# An antibody Fv against a Planctomycetota NrdH-redoxin

A leucine at the end of a short helical stretch, with an arginine as its next neighbour, marked this site on NrdH-redoxin, a small redox protein from Planctomycetota. The binder was an antibody Fv of 220 residues. Every structure and binding outcome here came from computation, with nothing measured.

Target sequence: MKVVLYSRKGCHLCENAEEMLLFHHPAAVTVDIDTAIELKQLYSLRVPVLVIDEQVALEGNFQEHEIVRCLKTLAK

Starting design: VH: DVQLQESGPSLVKPSQTLSLTCSVTGDSITSDLWSWIRKFPGNRLEYMGYVSDRGVTNYNPSLKSRISITRDTSKNQYYLDLNSVTTEDTATYYCANKNFDYWGQGTLVTVSA VL: DIVLTQSPATLSVTPGNSVSLSCRASQSVGDDVHWYQQKSHESPRLLIKYANILESGIPSRFRGRGRGTRFRLSINSVETEDFGMYFCQQTGFYPPTFGGGTKLEIK

This is the structural model for those sequences.
């Protein structure tokens, strides 16, 4: 299960989402969208964006229980 | 060729709900993220919020208790509802896509008794 | 919210001359500033994205530059169709915000 959080610096929601995600799934990878224009075009208004197995699972203002649900639903 | 067009009433009374429609042609609304922006008298622009390709919304905190953005994928339309309007909500309302490279023509909504 | 301050508020120019419009952000927004033109009774038109990338179909006389807190839009050899309002916008922080505009008018 590949878990990626798209994030950017100075994003309060992103910092909260990263903290919650890493608590439940320490192997998650955080990607800074400001490293590439194409990531900014996809995600700049939407961050934080949680992607699991290359599919968007959650975006924007999501809560810890939603993260836990997504990880359980997609866990193999 | 993506085209957006706003429609709805041009006059709304105070305390009522302002309701607008954005009709999208040339692309499916499930392929992009769709926003509402308004321009007040005096050229001040305000971003209001969006609805995503997955139906997720994110609103400007200044409007969060009053704003609702919804969509109907079968009609290829998305909608703005702004509750409890005052004369300060008089503005030209625009719809736009994620990267603001497509805008509607704008519709002036006046809030007056 | 990030405040974008545009200056001057009005800029009068004779066609053929060059101008530069300023946009200053209240804190660093990297290169996440975009420029729009809006003529009377029209919707905004995207000119420059990410500080310095020209949008497809926009004449090469338009040039953007800047990073962090200071941004400029230059128009080399202004043409009569260039008169109107110009807005900067930032998308580095939610919500996106716009500057107050610069009116470009004939001298």
């Amino acid at each position: 299960m590949k878990v990626v959080l798209y994030s950017r610096k100075g994003c309060h929601l992103c910092e909260n989402a990263e903290e919650m995600l890493l608590f439940h799934h320490p192997a998650a990878v955080t990607v800074d969208i400001d490293t590439a224009i194409e990531l900014k075009q996809l995600y700049s208004l939407r961050v934080p964006v949680l992607v699991i197995d290359e599919q968007v699972a959650l975006e924007g203002n999501f809560q810890e229980h939603e993260i836990v649900r997504c990880l359980k639903t997609l866990a193999k | 060729d993506v085209q957006l067009q706003e429609s709805g009433p041009s006059l709304v009374k105070p305390s009522q709900t302002l309701s607008l429609t954005c009709s999208v042609t040339g692309d499916s609304i499930t392929s992009d993220l769709w926003s509402w922006i308004r321009k007040f008298p005096g050229n001040r622009l305000e971003y209001m919020g969006y609805v995503s390709d997955r139906g997720v919304t994110n609103y400007n905190p200044s409007l969060k208790s009053r704003i609702s953005i919804t969509r109907d994928t079968s009609k290829n339309q998305y909608y703005l509802d702004l509750n409890s309007v005052t004369t300060e909500d008089t503005a030209t309302y625009y719809c736009a896509n994620k990267n603001f490279d497509y805008w509607g023509q704008g519709t002036l909504v006046t809030v007056s008794a | 919210d990030i405040v974008l301050t545009q200056s001057p508020a009005t800029l009068s120019v004779t066609p053929g001359n060059s101008v530069s419009l300023s946009c200053r952000a209240s804190q660093s927004v990297g290169d996440d500033v975009h420029w729009y033109q809006q003529k009377s009774h029209e919707s905004p038109r995207l000119l420059i994205k990410y500080a310095n990338i020209l949008e497809s179909g926009i004449p090469s006389r338009f040039r953007g530059r800047g990073r962090g807190t200071r941004f400029r839009l230059s128009i080399n050899s202004v043409e009569t169709e260039d008169f109107g309002m110009y807005f900067c916008q930032q998308t580095g922080f939610y919500p996106p915000t716009f500057g107050g505009g610069t009116k470009l008018e004939i001298k």

Numbering runs sequentially along each chain and follows no antibody scheme. Binder residues carry the prefix VH or VL, and residues without one belong to the target.

In the starting model, that leucine, L45, lay against VH Y50, VH F100 and VL P96, while R46 met VH L33 and VH D53. CDR-H2 also reached the strand residues V56 and E59. VL covered I37, K40 and Q41 on the helical face, along with the loop residue R8. Each variant was made from, and compared with, the best design so far, called the parent.

## The VL loops near L45, R8 and D34

For VL Y94G, the affinity prediction was a decline from the parent. This CDR-L3 tyrosine had only grazed L45, and glycine kept no steady contact with the target. Elsewhere, VH K98 no longer sat close to the like charge of R46. So small a loss of contact hardly explained the result, though glycine may have loosened the loop.

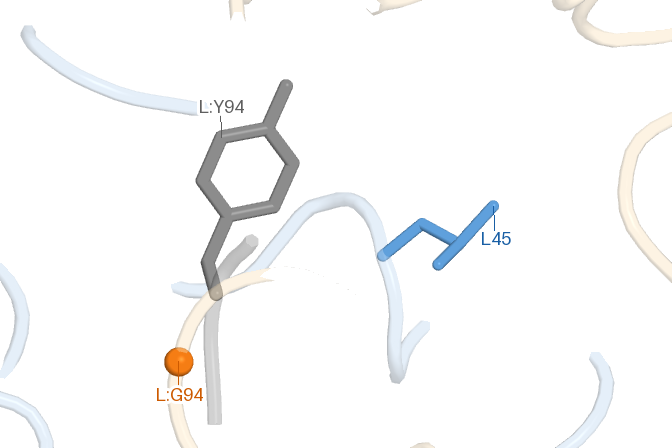
VL Y94G is shown near L45, with the old side chain in gray, the new one in orange and target residues in blue. Each close-up shows one of several predicted models, with close polar atoms joined by dashes; the description keeps to bonds found in a majority of the models.

In a word, the prediction for VL D32N was better. The CDR-L1 aspartate had formed salt bridges with R8 and K40 and packed against K40, but it also lay close to the negative charge of D34. Asparagine gave up those bridges and hydrogen-bonded to D34. An amide of nearly the same size can donate a hydrogen bond where a carboxylate is repelled, and that exchange apparently outweighed the lost ion pairs. This variant became the parent.

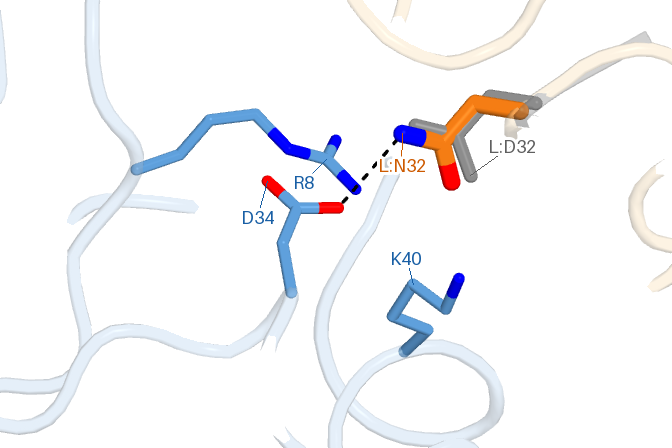
VL D32N is shown with target residues R8, D34 and K40.

## The helical face around Q41

VH N99V was predicted to be a poorer binder. Asparagine and valine both packed against Q41 from CDR-H3, so the contacts offered no explanation. A branched, nonpolar side chain may have suited the loop or its polar neighbour less well.

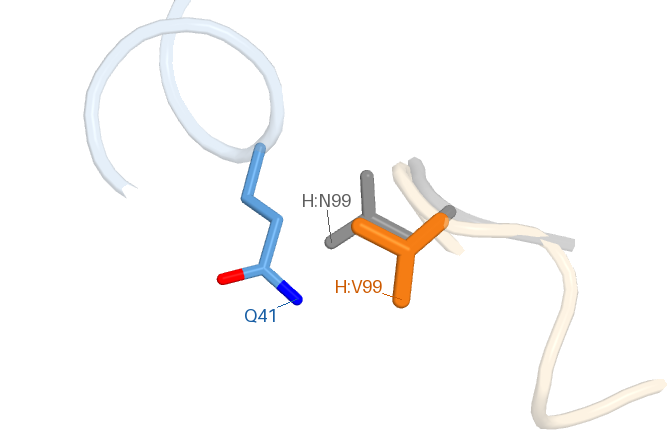
VH N99V is shown beside target Q41.

Versus the parent, the variant combining VH F100Y and VL Y50R was computed to be a far weaker binder. VH F100 had rested on L45, and VL Y50 had lain across I37, K40 and Q41. The variant could not be placed on the target with confidence, so its contacts were unknown. Arginine would put positive charge near K40 and tyrosine a hydroxyl near L45, but neither mutation could be blamed individually.

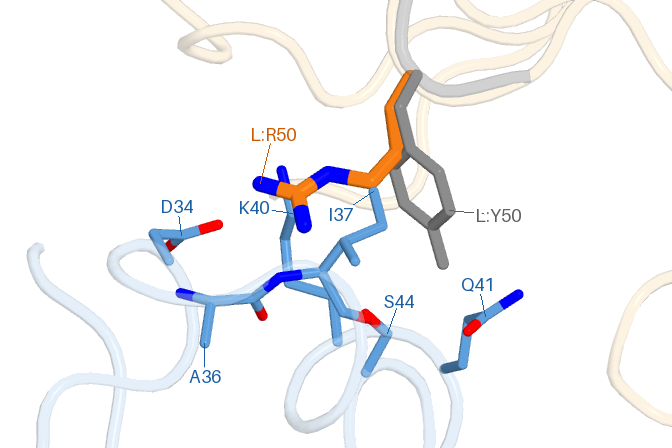
VL Y50R is shown near I37, K40 and Q41, with the variant laid onto the parent's pose.

## VH beside L45 and R46

With VH Y50F in place, predicted binding fell sharply. The CDR-H2 tyrosine had both packed against L45 and hydrogen-bonded to its backbone. Phenylalanine kept the packing without the bond, and VH R54 also lost its hydrogen bond to the A57 backbone. Since the mutation removed only a hydroxyl, that group probably helped hold CDR-H2 in position.

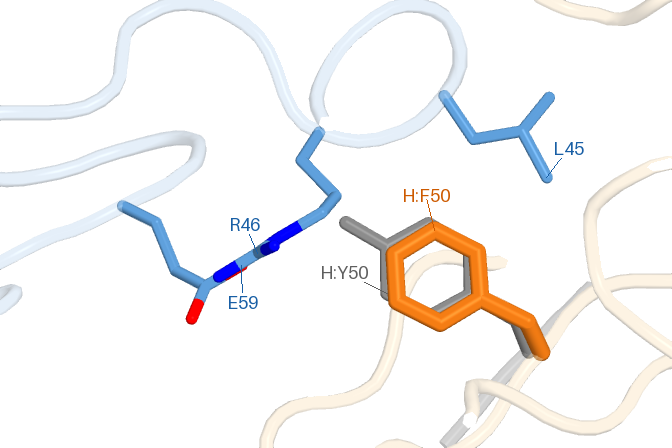
VH Y50F is shown with L45, R46 and E59.

The VH Y50E variant was also expected to bind the target worse. Glutamate made only glancing contact with L45, losing both the packing and the backbone bond, while VH S52 gained a hydrogen bond to E59. That gain may have softened the loss, but the contacts did not clearly explain why glutamate cost less than phenylalanine. Neither matched a ring bearing a hydrogen-bond donor.

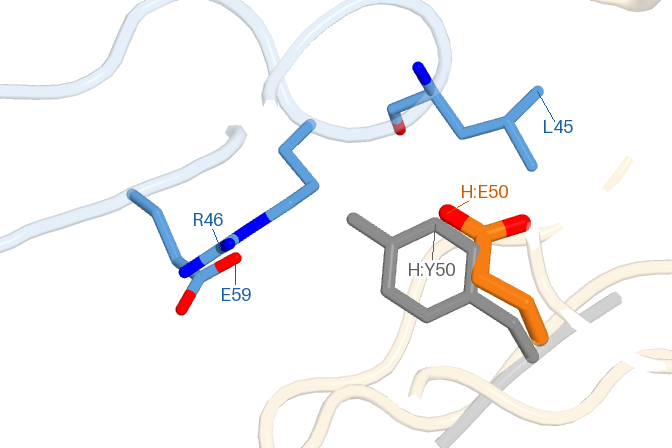
VH Y50E is shown with L45, R46 and E59.

The affinity prediction for VH L33H together with VL F93L was a decline. In CDR-H1, histidine kept the leucine's packing on R46 and added hydrogen bonds to R46 and E59. In CDR-L3, the smaller leucine only brushed G10 and C11, where phenylalanine had packed on G10. VH Y47 and VL T91 gained packing on L45, and VH N99 bonded to the Q41 backbone, but VH D53 lost its salt bridge with R46. The new contacts apparently did not cover the losses, though the cost could not be divided between the mutations.

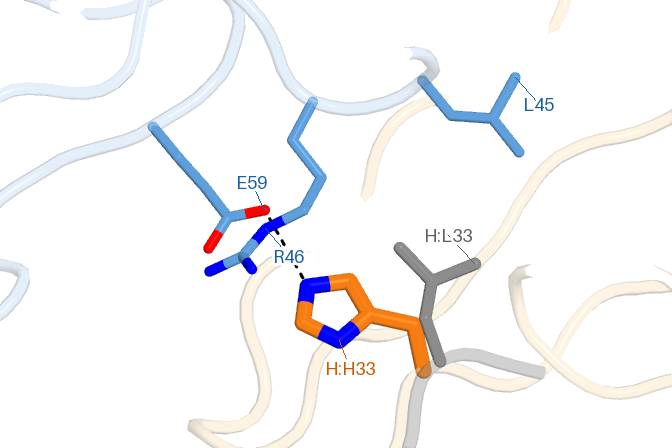
VH L33H is shown with L45, R46 and E59.

The one-word forecast for VH N58V was worse. The asparagine had been in marginal contact with L45, and valine made no lasting contact at all. This part of CDR-H2 may have needed reach or polarity, and valine offered neither.

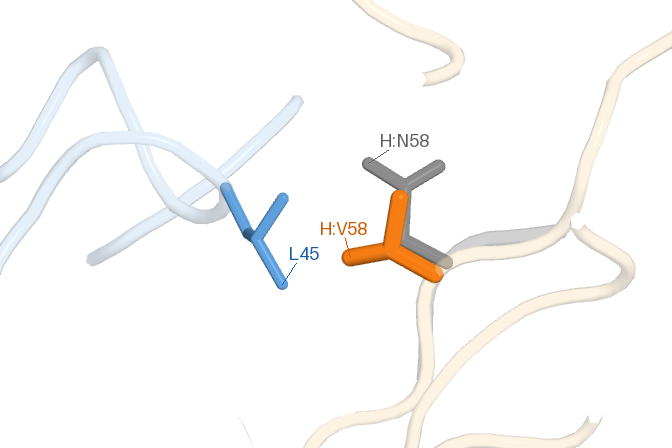
VH N58V is shown near target L45.

## CDR-H2 along the strand and the V47 loop

VH R54Q was modelled as a roughly neutral change, and the parent was kept. Arginine had packed on V56, hydrogen-bonded to the A57 backbone and formed a salt bridge with E59. Glutamine retained only the packing, while VH S52 picked up a hydrogen bond to E59. Positive charge therefore seemed dispensable here, perhaps because the exposed ion pair was worth little or the serine compensated.

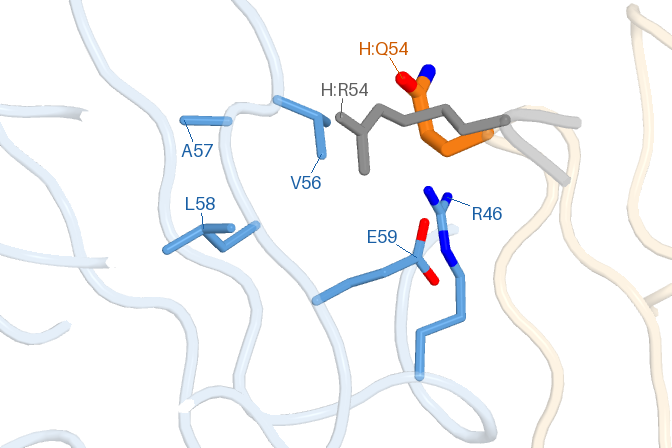
VH R54Q is shown with V56, A57 and E59.

Against the parent, VH N58R was predicted to be the stronger binder. Where asparagine had scarcely reached L45, arginine hydrogen-bonded to the backbone of both L45 and V47. Its long side chain ends in donors well suited to backbone carbonyls, which plausibly explained the gain and fitted the earlier result with valine. The mutation was carried forward alongside VL D32N.

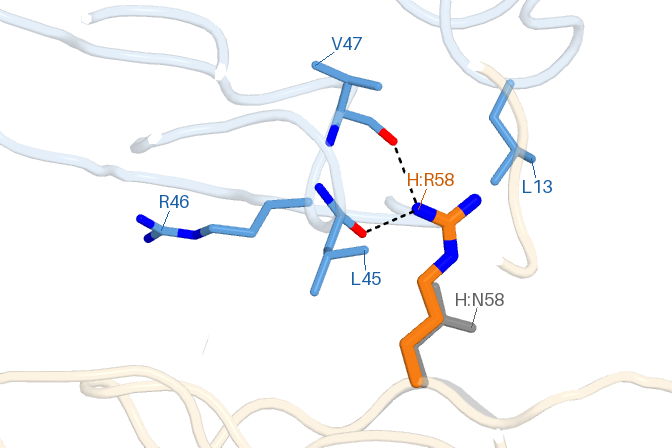
VH N58R is shown with L45, R46 and V47.

With VH R54V and VH F100Y in place, computed binding dropped steeply. Valine lost the arginine's contacts with V56 and A57 and only skimmed E59, while the new tyrosine kept little of the phenylalanine's contact with L45. VL I53 gained packing on I37 and VL T91 a backbone hydrogen bond to S44, evidently without making up the difference. Packing had weakened at both V56 and L45, so either mutation, or both, could have been responsible.

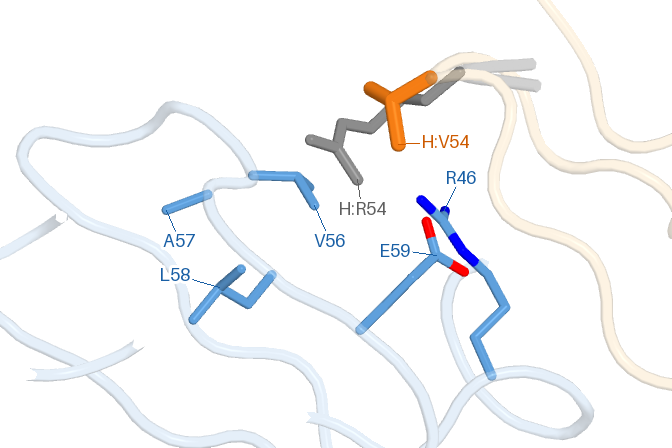
VH R54V is shown with V56, A57 and E59.

## The pocket around R46

The VH L33Q variant bound the target less well in the prediction. In this parent the leucine packed on both L45 and R46, whereas glutamine packed only on R46. VH Y50 traded its bond to the L45 backbone for one to E59, VH R54 lost its salt bridge with E59, and VL N32 lost a hydrogen bond to K40. New packing by VH Y47 on L45 and VL I53 on I37 did not rescue it. A nonpolar side chain probably fitted better between L45 and the aliphatic stem of R46.

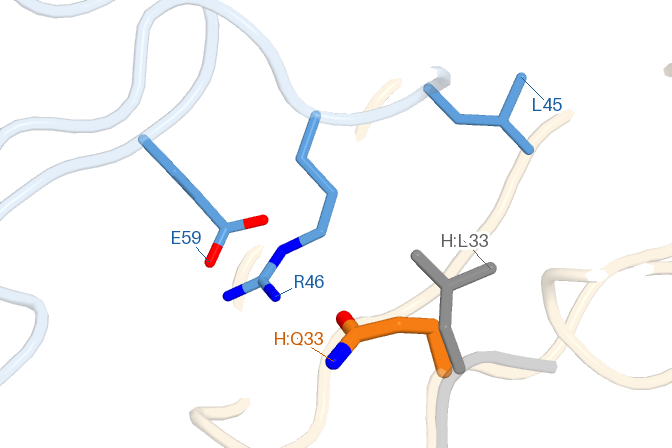
VH L33Q is shown with L45, R46 and E59.

For VH D53N, predicted affinity declined from the parent. The aspartate had formed a salt bridge with R46 despite lying near the like charge of E59. Asparagine made only slight contact with either, and the bond from VL N32 to K40 was lost as well. The same substitution had helped at VL position 32, but there the amide found a hydrogen-bond partner. Here it found none, and pairing with R46 seemed worth the repulsion.

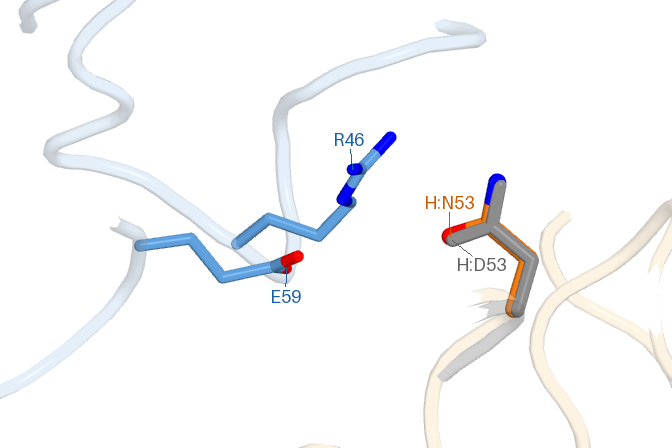
VH D53N is shown with R46 and E59.

## Across E59, L45 and R46

Summed up in a word, the prediction for VH R54Y with VL T91L was better. The tyrosine kept the packing on V56 and dropped the bond to A57, replacing the salt bridge to E59 with packing and a hydrogen bond. VL L91 kept the threonine's backbone hydrogen bond to R8. VH Y50 gave up its bond to the L45 backbone to pack against and bond with E59, VH R58 gained packing on G60, and VL N32 lost its bond to K40. Closer fit around E59 was a plausible cause, although neither mutation was tested alone. Both entered the parent.

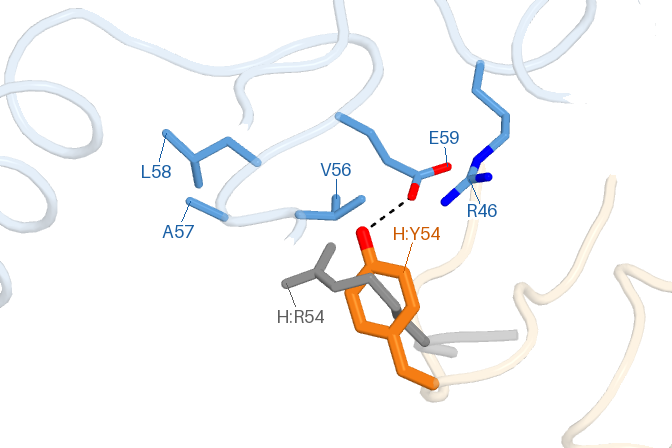
VH R54Y is shown with V56, A57 and E59.

VH F100Y on its own was computed to be a poorer binder. Tyrosine still packed on L45, as phenylalanine had, but VH Y50 lost its packing on E59. The added hydroxyl may have been awkward to accommodate beside the leucine. This suggested that the mutation had contributed to the earlier paired losses, without showing that it accounted for their size.

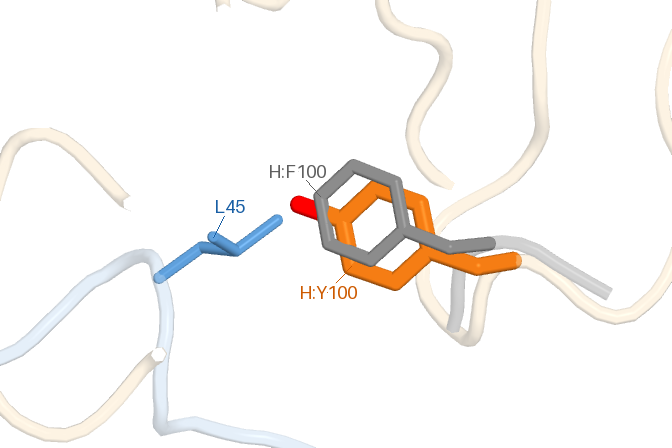
VH F100Y is shown beside target L45.

Compared with the parent, VH D53A was predicted to be much the weaker binder. The aspartate now made only light contact with R46, and alanine made no steady contact. VH L33 gained packing on L45, but VH Y50 lost its hold on E59 and VH R58 its packing on G60. The direct contact seemed too slight to explain such a drop, so the aspartate may also have helped position CDR-H2.

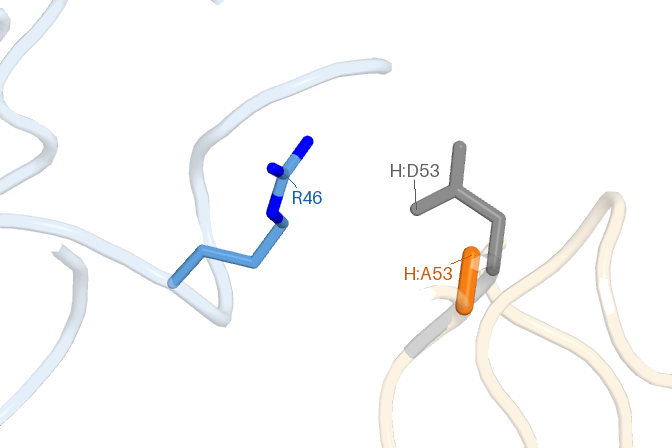
VH D53A is shown near target R46.

## The complete interface

The best design carried VH R54Y, VH N58R, VL D32N and VL T91L. It was predicted to bind far better than the starting design, and its interface was modelled with confidence.

Final design: VH: DVQLQESGPSLVKPSQTLSLTCSVTGDSITSDLWSWIRKFPGNRLEYMGYVSDYGVTRYNPSLKSRISITRDTSKNQYYLDLNSVTTEDTATYYCANKNFDYWGQGTLVTVSA VL: DIVLTQSPATLSVTPGNSVSLSCRASQSVGDNVHWYQQKSHESPRLLIKYANILESGIPSRFRGRGRGTRFRLSINSVETEDFGMYFCQQLGFYPPTFGGGTKLEIK

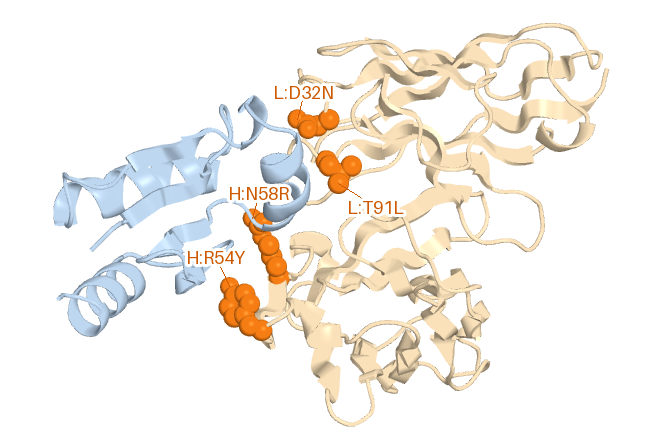
The whole final complex is shown with the target in pale blue, the binder in pale orange and the side chains that differ from the start as orange spheres.

The predictions favored nonpolar packing around L45 and R46, from phenylalanine at VH 100 and leucine at VH 33, with aspartate nearby at VH 53. They favored tyrosine at VH 50, its hydroxyl bonded to either the L45 backbone or E59, and a long donor, arginine, at VH 58 to reach the L45 and V47 backbone. At VH 54, a side chain able to pack on V56 seemed more useful than a charge, with tyrosine preferred in combination with VL L91.

On the VL side, they favored a neutral amide at position 32, between R8 and D34. The rings of VL Y50 on the helical face and VL F93 on G10 and C11 were best retained, though each was changed only in a pair. The changes to avoid, by these predictions, were removing the VH Y50 hydroxyl or the VH D53 carboxylate, adding polarity at VH 33 or VH 100, and placing valine at VH 58 or VH 99 or glycine at VL 94.